# Tuning an antibody against a UPF0102 protein

The starting design is an antibody Fv that sits across strands and loops of UPF0102 protein KDK36_16660, from a Leptospiraceae bacterium. All structures and binding effects here are computed estimates, and none has been tested experimentally.

Target (possibly a single domain): MSTTSAGKEGEVLAVQYLLQLGHSVLEQNFRNKTGEIDIISLKEGTIFFVEVKTWQKNFIHPLESFTNSKMNKMRNLAGYFFYKKNWKERDYLVSFCLIFINRGEVEFHKDLF

Starting design: VH: QVQLVQSGGGLVKPGGSLRLSCAASGFTLSDHAMSWIRQAPGKGLEWVSDIYGPAGPTEYADFVKGRLTISRDNVKNSMYLHMNSLRVEDTAVYYCARGGVFLQVWGQGTLVTVSA VL: EIVMTQSPGTLSLSPGETATLSCRASQMLDNYNLAWYQQRRGQAPRLLIYGVSGRATDTPDRFRGSGSGTDFILTISRLEPEDFAVYYCQYKENDVLTFGQGTKLEIK

Backbone model:
């Protein structure tokens, strides 16, 4: 099975979930040469930097995919986002997150690091 | 429950001083950008000052000219507006608010009247 | 310095009607950090709309924000009696918060 099709379907569900919770979606697939953040959203005073994972058979729990290298890349991408928007980080709260699409159920894990 | 409760204010003569207080409950005030906003009678909203995050950088509107000073007491979970050299045009309801760009939590307002 | 100009200054409508409130910026806004606030008589303002179109907590779905560049709109469908209030737009740039002068929505 192509994980690309399942991954894109998972991102659509994640966006819909965030919109339902009252988030504004600012970016999808925000990237530079070092990596990518799947969704960047805003709810009131918090900006959420979101990785999306979809359940797969024989799958290791998606929280285990958050290596120190991945976390550092996400922090660097968050800094780049603020730079590109000309936004000041001190004006916002920041949350690094995982949305796990688990066979139709959405798990939203906030404030991972 | 998240709340901002204001106190202080009152009637002062021009040149006088006051301290406004804004006490936070339900959240740690020093984790957030905080603002003072004022509203003269019958007029619109006007930004006065901000204080940011744990480090506490501050910003002020140009009209303040060093007469109004924002500060924070992390032990009391409160912020203050220290008002000096008050002028008649400083007469307004003063609001504290949480948010930085979007002011999602507001205090109830405190009236300051500056009159001869 | 950015100036936020709201129009009309006063809008007189009846319950059930649709209100359209305008906020114009004196310069192109580089980001969408525009917010709308409601202030009922004798009360503190409250956040209605953030990020141009996001509804704040407890904002009914009849409130809709839109716009870009220099022109922003707050639309209030199916007006209820509690919607007759003053509305402010607000933007932040270079550490300066700027409010529009307000639009008063009053019952006809």
């Amino acid at each position: 099975m192509s994980t690309t099709s399942a991954g894109k379907e998972g991102e659509v569900l994640a966006v819909q979930y965030l919109l339902q919770l009252g988030h504004s979606v600012l970016e999808q697939n925000f990237r530079n040469k070092t990596g990518e953040i799947d969704i960047i959203s805003l709810k009131e005073g918090t900006i959420f930097f979101v990785e999306v994972k979809t359940w797969q058979k024989n799958f290791i729990h998606p929280l285990e995919s958050f290596t120190n290298s991945k976390m550092n890349k996400m922090r660097n991408l968050a800094g780049y986002f603020f730079y590109k928007k000309n936004w000041k980080e001190r004006d916002y709260l920041v949350s690094f997150c995982l949305i796990f699409i688990n066979r139709g159920e959405v798990e939203f894990h906030k404030d991972l690091f | 429950q998240v709340q901002l409760v204001q106190s202080g204010g009152g009637l002062v003569k021009p040149g006088g001083s006051l301290r406004l207080s804004c006490a936070a409950s339900g959240f740690t005030l020093s984790d957030h950008a905080m603002s003072w906003i004022r509203q003269a009678p019958g007029k619109g909203l006007e930004w006065v000052s901000d204080i940011y995050g744990p480090a506490g950088p501050t910003e002020y509107a140009d009209f303040v000219k060093g007469r109004l000073t924002i500060s924070r007491d992390n032990v009391k979970n409160s912020m203050y507006l220290h008002m000096n050299s008050l002028r008649v045009e400083d007469t307004a309801v003063y609001y504290c608010a949480r948010g930085g760009v979007f002011l999602q939590v507001w205090g109830q307002g405190t009236l300051v009247t500056v009159s001869a | 310095e950015i100036v936020m100009t709201q129009s009309p200054g006063t809008l007189s409508l009846s319950p059930g009607e649709t209100a359209t409130l305008s906020c114009r910026a004196s310069q192109m806004l580089d980001n969408y950090n525009l917010a709308w606030y409601q202030q009922r008589r004798g009360q503190a303002p409250r956040l209605l709309i953030y990020g141009v179109s996001g509804r704040a907590t407890d904002t009914p779905d009849r409130f809709r924000g839109s716009g870009s560049g220099t022109d922003f709109i707050l639309t209030i469908s199916r007006l209820e009696p509690e919607d007759f209030a003053v509305y402010y737009c607000q933007y932040k740039e270079n550490d300066v918060l700027t409010f529009g002068q307000g639009t008063k929505l009053e019952i006809k």

The prefixes H: and L: mark the antibody's heavy and light chains, each numbered sequentially, and target residues carry no prefix. On one side of the site, H:E59, L:K92 and L:D95 form salt bridges within the charged patch of K88, R90 and D91. On the other, H:F102, L:Y50 and L:T57 meet the stretch from L42 to E44. Each mutant is built on and compared with the baseline, the best design so far.

## Mutant 1

Q: L:G54 in CDR-L2 grazes S24, while L:D95 in CDR-L3 forms salt bridges with K88 and R90 but lies near the like-charged D91. What do L:G54R and L:D95L do?

A: Predicted binding is much weaker, and no reliable pose emerges. Leucine removes the repulsion from D91 but cannot pair with either positive residue, which may be a poor trade. Arginine could also crowd S24.

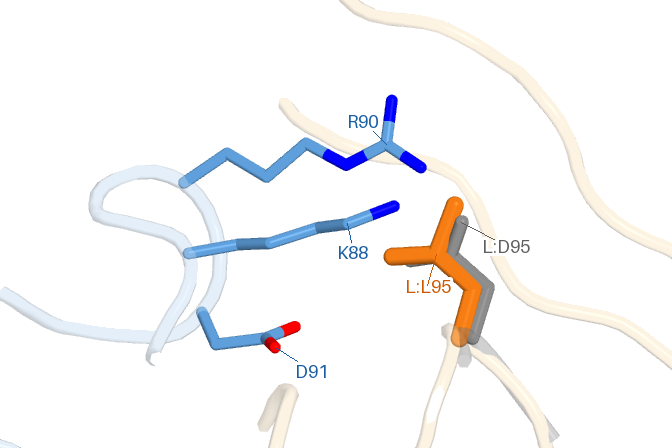
L:D95L beside K88, R90 and D91, with the old side chain gray, the new one orange and target residues blue. Throughout, dashed lines are the polar contacts of just the one model drawn; some don't hold up in repeat predictions, and the text doesn't count them.

## Mutant 2

Q: H:G100 in CDR-H3 brushes D91, and L:N31 in CDR-L1 has no lasting contact. Framework residue L:Y50 hydrogen-bonds to the G22 backbone and rests against L42, K43 and E44. How do H:G100F, L:N31V and L:Y50H fare?

A: The modelled interaction gets weaker, with no trustworthy placement. Histidine probably falls short of where the tyrosine hydroxyl reaches, and phenylalanine may not fit in place of glycine.

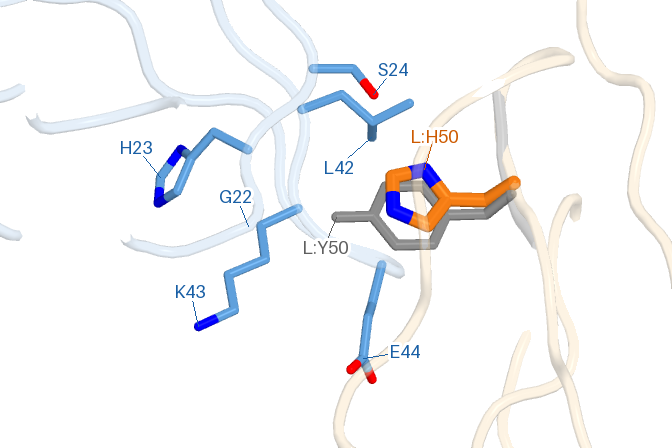
L:Y50H with G22, L42, K43 and E44.

## Mutant 3

Q: H:V101 in CDR-H3 lies against D91 and Y92. L:N33 in CDR-L1 touches W87 and hydrogen-bonds to Y92, while L:V52 in CDR-L2 makes no stable contact. What follows from H:V101A, L:N33L and L:V52A?

A: Predicted binding is improved, and all three mutations enter the baseline. H:A101 keeps the Y92 contact and gains a backbone-to-backbone hydrogen bond with D91, perhaps because a smaller side chain lets the loop approach. L:L33 gives up the bond to Y92 but offers W87 a nonpolar partner, and L:A52 stays out of contact. Elsewhere, L:D30 gains a salt bridge with K85 and L:A56 meets E44. No single mutation can be credited.

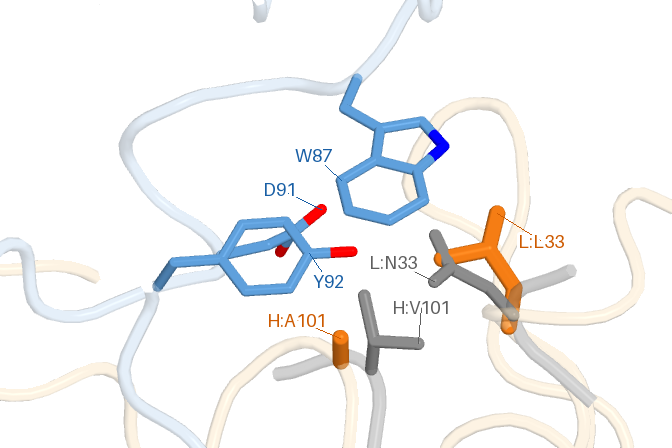
H:V101A and L:N33L with W87, D91 and Y92.

## Mutant 4

Q: H:E59 in CDR-H2 forms a salt bridge with R90, H:G100 skims D91, and L:R55 in CDR-L2 skims G22. What is the effect of H:E59W, H:G100W and L:R55Q?

A: Predicted binding is sharply reduced, and the pose is uncertain. One tryptophan removes a counter-charge for R90 and the other puts a large ring close to D91. Either could be costly.

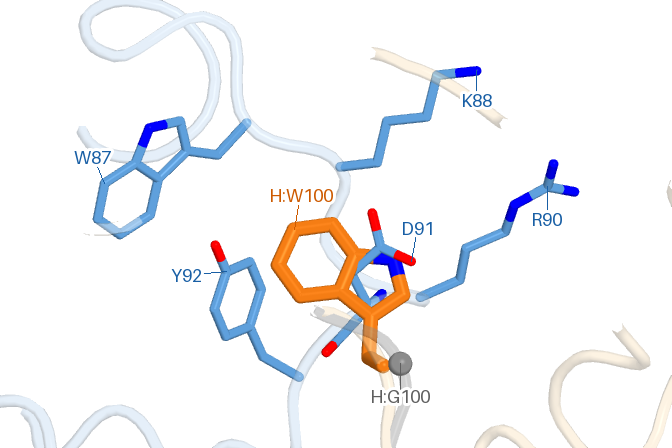
H:G100W with W87, R90, D91 and Y92.

## Mutant 5

Q: H:H32 in CDR-H1 leans on L93, L:G54 grazes S24, and L:K92 in CDR-L3 forms a salt bridge with D91. What happens with H:H32Y, L:G54N and L:K92D?

A: The modelled interaction gets far weaker, leaving no dependable pose. The charge reversal is the clearest suspect, since it sets an aspartate against D91, though the other mutations may contribute.

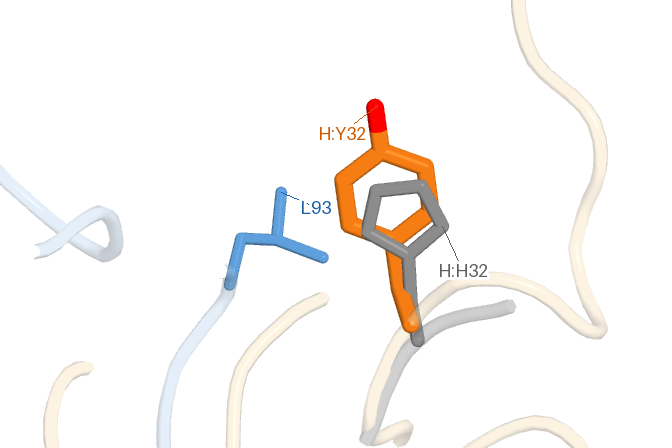
H:H32Y next to L93.

## Mutant 6

Q: Neither L:N94 nor L:V96, both in CDR-L3, touches the target consistently. Do L:N94G and L:V96P matter?

A: Predicted binding is stronger, so both are carried into the baseline. L:G94 only brushes K88 and D91, and L:P96 makes no stable contact. Elsewhere, H:F102 gains contact with E44, L:Y32 with S24, and L:L33 with Y92. The H:Q104 contact with E44 disappears, as do the salt bridges from L:D30 to K85 and L:D95 to K88. Glycine permits unusual backbone angles and proline restricts them, so the pair may reshape the loop and reseat the antibody.

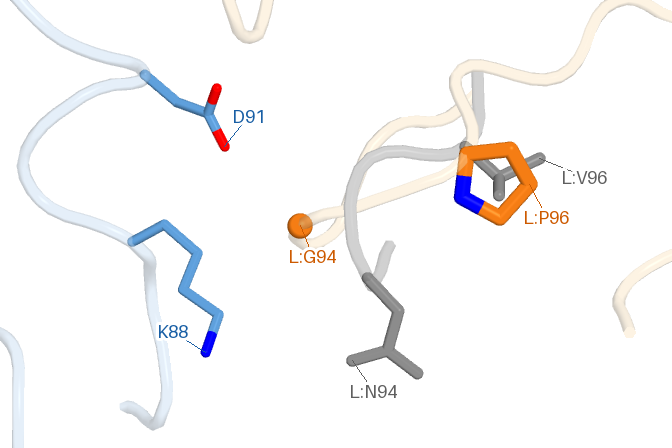
L:N94G and L:V96P near K88 and D91.

## Mutant 7

Q: H:A101 bonds to the D91 backbone and touches Y92, while L:G94 lightly meets K88 and D91. What comes of H:A101G and L:G94E?

A: Predicted binding is much weaker, with no convincing pose. Glycine removes the methyl group available to Y92 and may loosen CDR-H3. Glutamate could be repelled by D91 or distort CDR-L3.

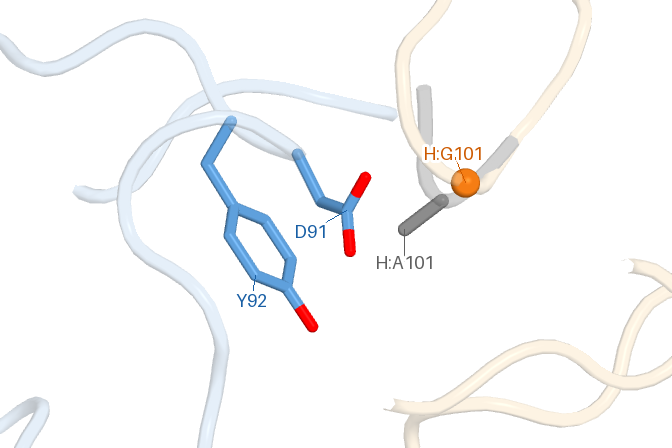
H:A101G with D91 and Y92.

## Mutant 8

Q: H:P57 in CDR-H2 grazes R90, and H:G100 grazes D91. L:T57 in CDR-L2 hydrogen-bonds to E44 through both backbone and side chain. How does a mutant with H:P57R, H:G100L and L:T57V compare?

A: The modelled interaction weakens greatly, and the antibody cannot be placed reliably. Valine resembles threonine in shape but lacks the hydroxyl for E44, and arginine may repel R90. Leucine is another bulky replacement for H:G100, which suggests limited room there, although each has come with other mutations.

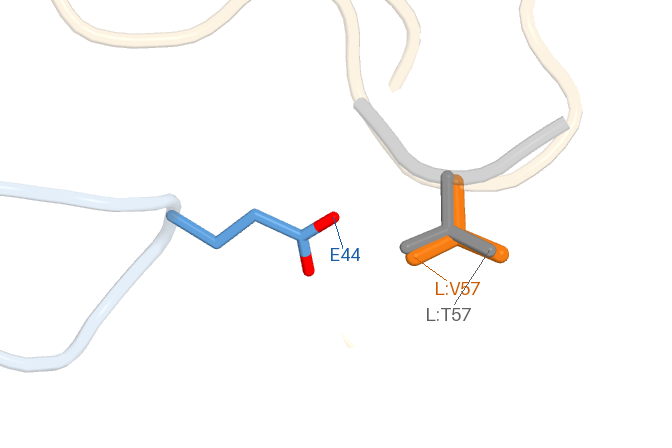
L:T57V beside E44.

## Mutant 9

Q: In the baseline, H:Y52 in CDR-H2 rests on R90 and hydrogen-bonds to D91. H:A101 meets D91 and Y92, and L:Y50 bonds to the G22 and E44 backbones. What do H:Y52W, H:A101S and L:Y50F produce?

A: Predicted binding is reduced, and the antibody sits differently. H:W52 contacts L26, W87 and Y92, H:S101 bonds to the V25 and L26 backbones, and L:F50 lies against V12, V15, Q16 and L19. Losing both tyrosine hydroxyls may release the earlier pose.

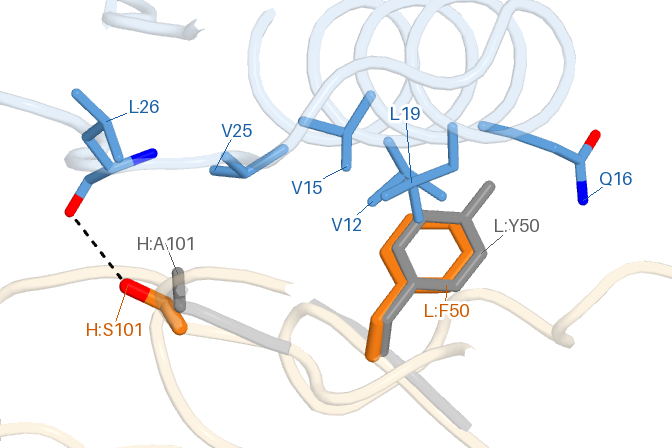
L:Y50F and H:A101S with V12, V15, L19, V25 and L26.

## Mutant 10

Q: H:A101 touches D91 and Y92, and L:L33 nestles against W87 and Y92. What is the result of H:A101V, which restores the starting residue, together with L:L33A?

A: Predicted binding is weaker, and the pose shifts. H:V101 now meets V25 and L26, while L:A33 just reaches Q28. Valine occupies the original site in the starting design, so it is unlikely to explain the move alone. Alanine may be too short to cover the two aromatic rings.

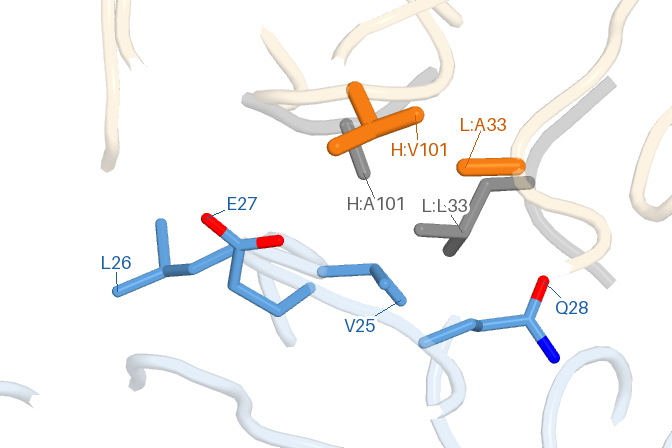
H:A101V and L:L33A with V25, L26 and Q28.

## Mutant 11

Q: H:G99 in CDR-H3 brushes D91, H:A101 bonds to that residue's backbone, and L:G94 skims K88 and D91. How do H:G99Y, H:A101Q and L:G94A affect the complex?

A: Predicted binding drops steeply, with no clear pose. All three add bulk near D91 and may obstruct the close backbone approach.

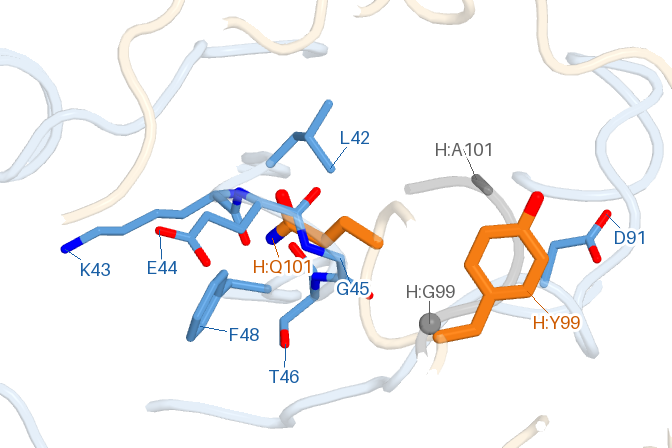
H:A101Q and H:G99Y with L42, E44, F48 and D91.

## Mutant 12

Q: H:F102 in CDR-H3 covers L42 and E44. In CDR-L1, L:D30 hydrogen-bonds to W87, and L:L33 touches W87 and Y92. What happens with H:F102T, L:D30E and L:L33I?

A: The modelled interaction gets much weaker, in a different pose. H:T102 grazes V25, L:E30 grazes N29 and R31, and L:I33 lies on E27 and Q28. Threonine probably cannot replace the ring's broad nonpolar surface, and the two subtler changes may spoil the fit around W87.

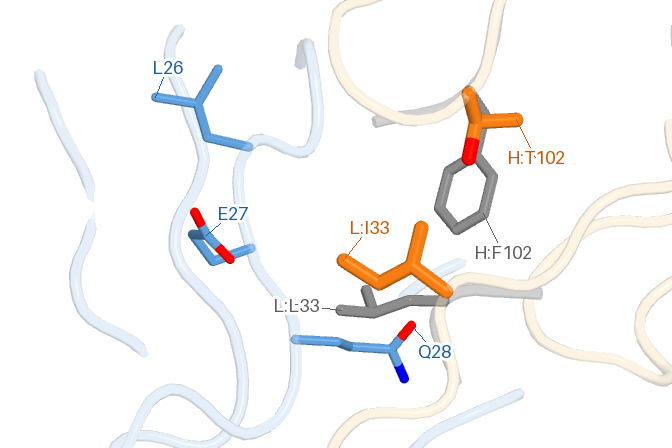
L:L33I and H:F102T with L26, E27 and Q28.

## Mutant 13

Q: H:D31 in CDR-H1 lightly touches L93, H:F102 covers L42 and E44, and L:L33 meets W87 and Y92. What about H:D31S, H:F102L and L:L33I?

A: Predicted binding is reduced, and the antibody relocates. H:S31 forms a backbone hydrogen bond with E44, H:L102 meets V25, and L:I33 meets Q28. Leucine and isoleucine keep both sites nonpolar, so shape may matter as well.

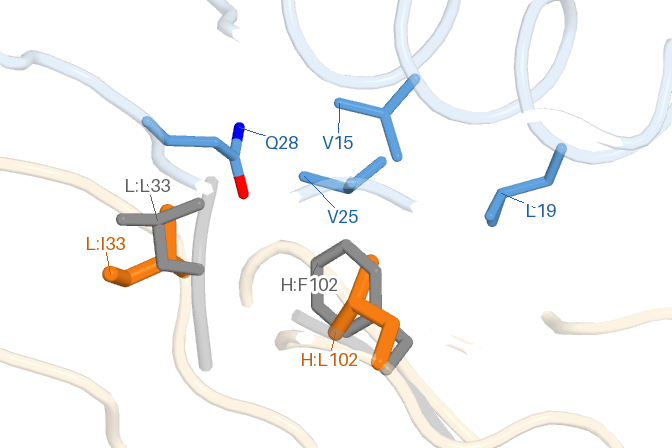
H:F102L and L:L33I with V15, L19, V25 and Q28.

## Mutant 14

Q: H:H32 leans on L93, and L:L33 on W87 and Y92. What do H:H32Y and L:L33P do together?

A: Predicted binding is far weaker, and the pose changes. H:Y32 lands on G22, and L:P33 scarcely reaches Q28. Proline may bend CDR-L1 and lacks leucine's reach. H:H32Y also appears in the much weaker mutant 5, so it remains a suspect too.

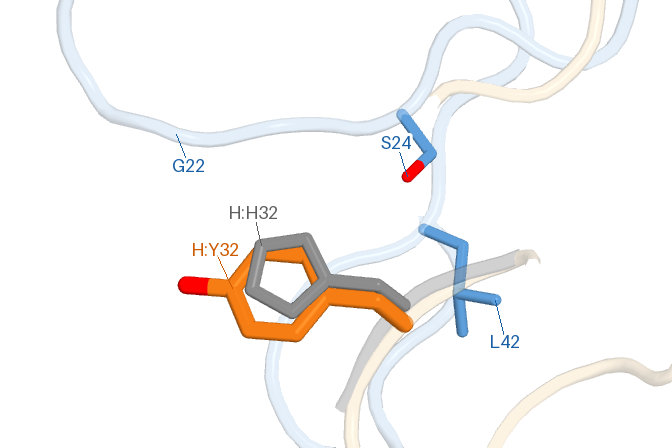
H:H32Y with G22, S24 and L42.

## Mutant 15

Q: H:G99 grazes D91, while H:A101 bonds to its backbone and touches Y92. What follows from H:G99Q and H:A101M?

A: The modelled interaction gets much weaker, without a credible pose. As in mutant 11, longer side chains may keep CDR-H3 from settling against D91.

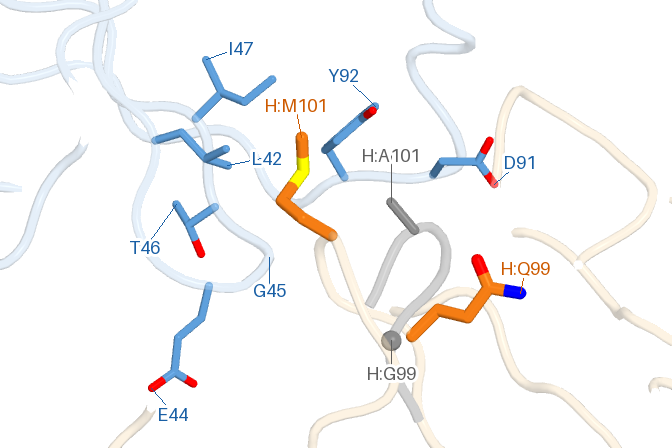
H:A101M and H:G99Q with L42, E44, D91 and Y92.

## What this target wants

The best design is mutant 6, which carries H:V101A, L:N33L, L:V52A, L:N94G and L:V96P. Its predicted binding is much stronger than that of the starting design, and its modelled interface is moderately confident.

Final design: VH: QVQLVQSGGGLVKPGGSLRLSCAASGFTLSDHAMSWIRQAPGKGLEWVSDIYGPAGPTEYADFVKGRLTISRDNVKNSMYLHMNSLRVEDTAVYYCARGGAFLQVWGQGTLVTVSA VL: EIVMTQSPGTLSLSPGETATLSCRASQMLDNYLLAWYQQRRGQAPRLLIYGASGRATDTPDRFRGSGSGTDFILTISRLEPEDFAVYYCQYKEGDPLTFGQGTKLEIK

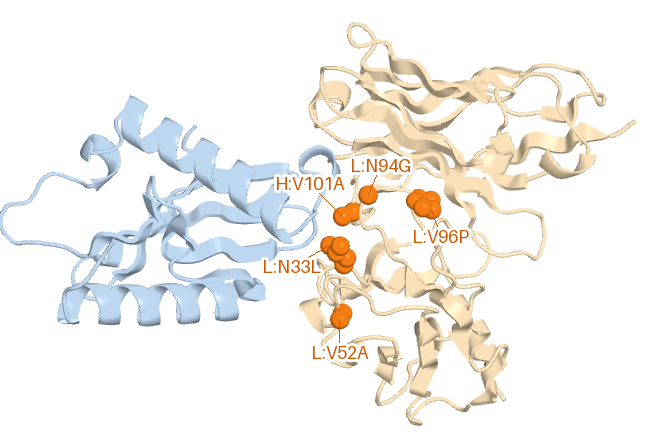
The whole final complex, with the target pale blue, the binder pale orange and side chains that differ from the start as orange spheres.

The predictions favor complementary charges at R90 and D91: acidic H:E59 and L:D95 for the arginine, and basic L:K92 for the aspartate, helped by the hydroxyl of H:Y52. Beside D91 they favor a compact CDR-H3, with glycines at H:99 and H:100 and alanine at H:101, along with the L:G94 and L:P96 pair in CDR-L3.

The favored packing puts leucine at L:33 against W87 and Y92, phenylalanine at H:102 against L42 and E44, and histidine at H:32 against L93. L:D30 and L:Y32 add contacts with W87, while L:Y50 and L:T57 supply hydroxyl groups around G22 and E44.

The predictions disfavor bulk near D91, loss or reversal of the charges facing R90 and D91, removal of those hydroxyls, and even similar replacements at L:33 and H:102. Every mutant combines several mutations, so these preferences for individual positions remain inferences.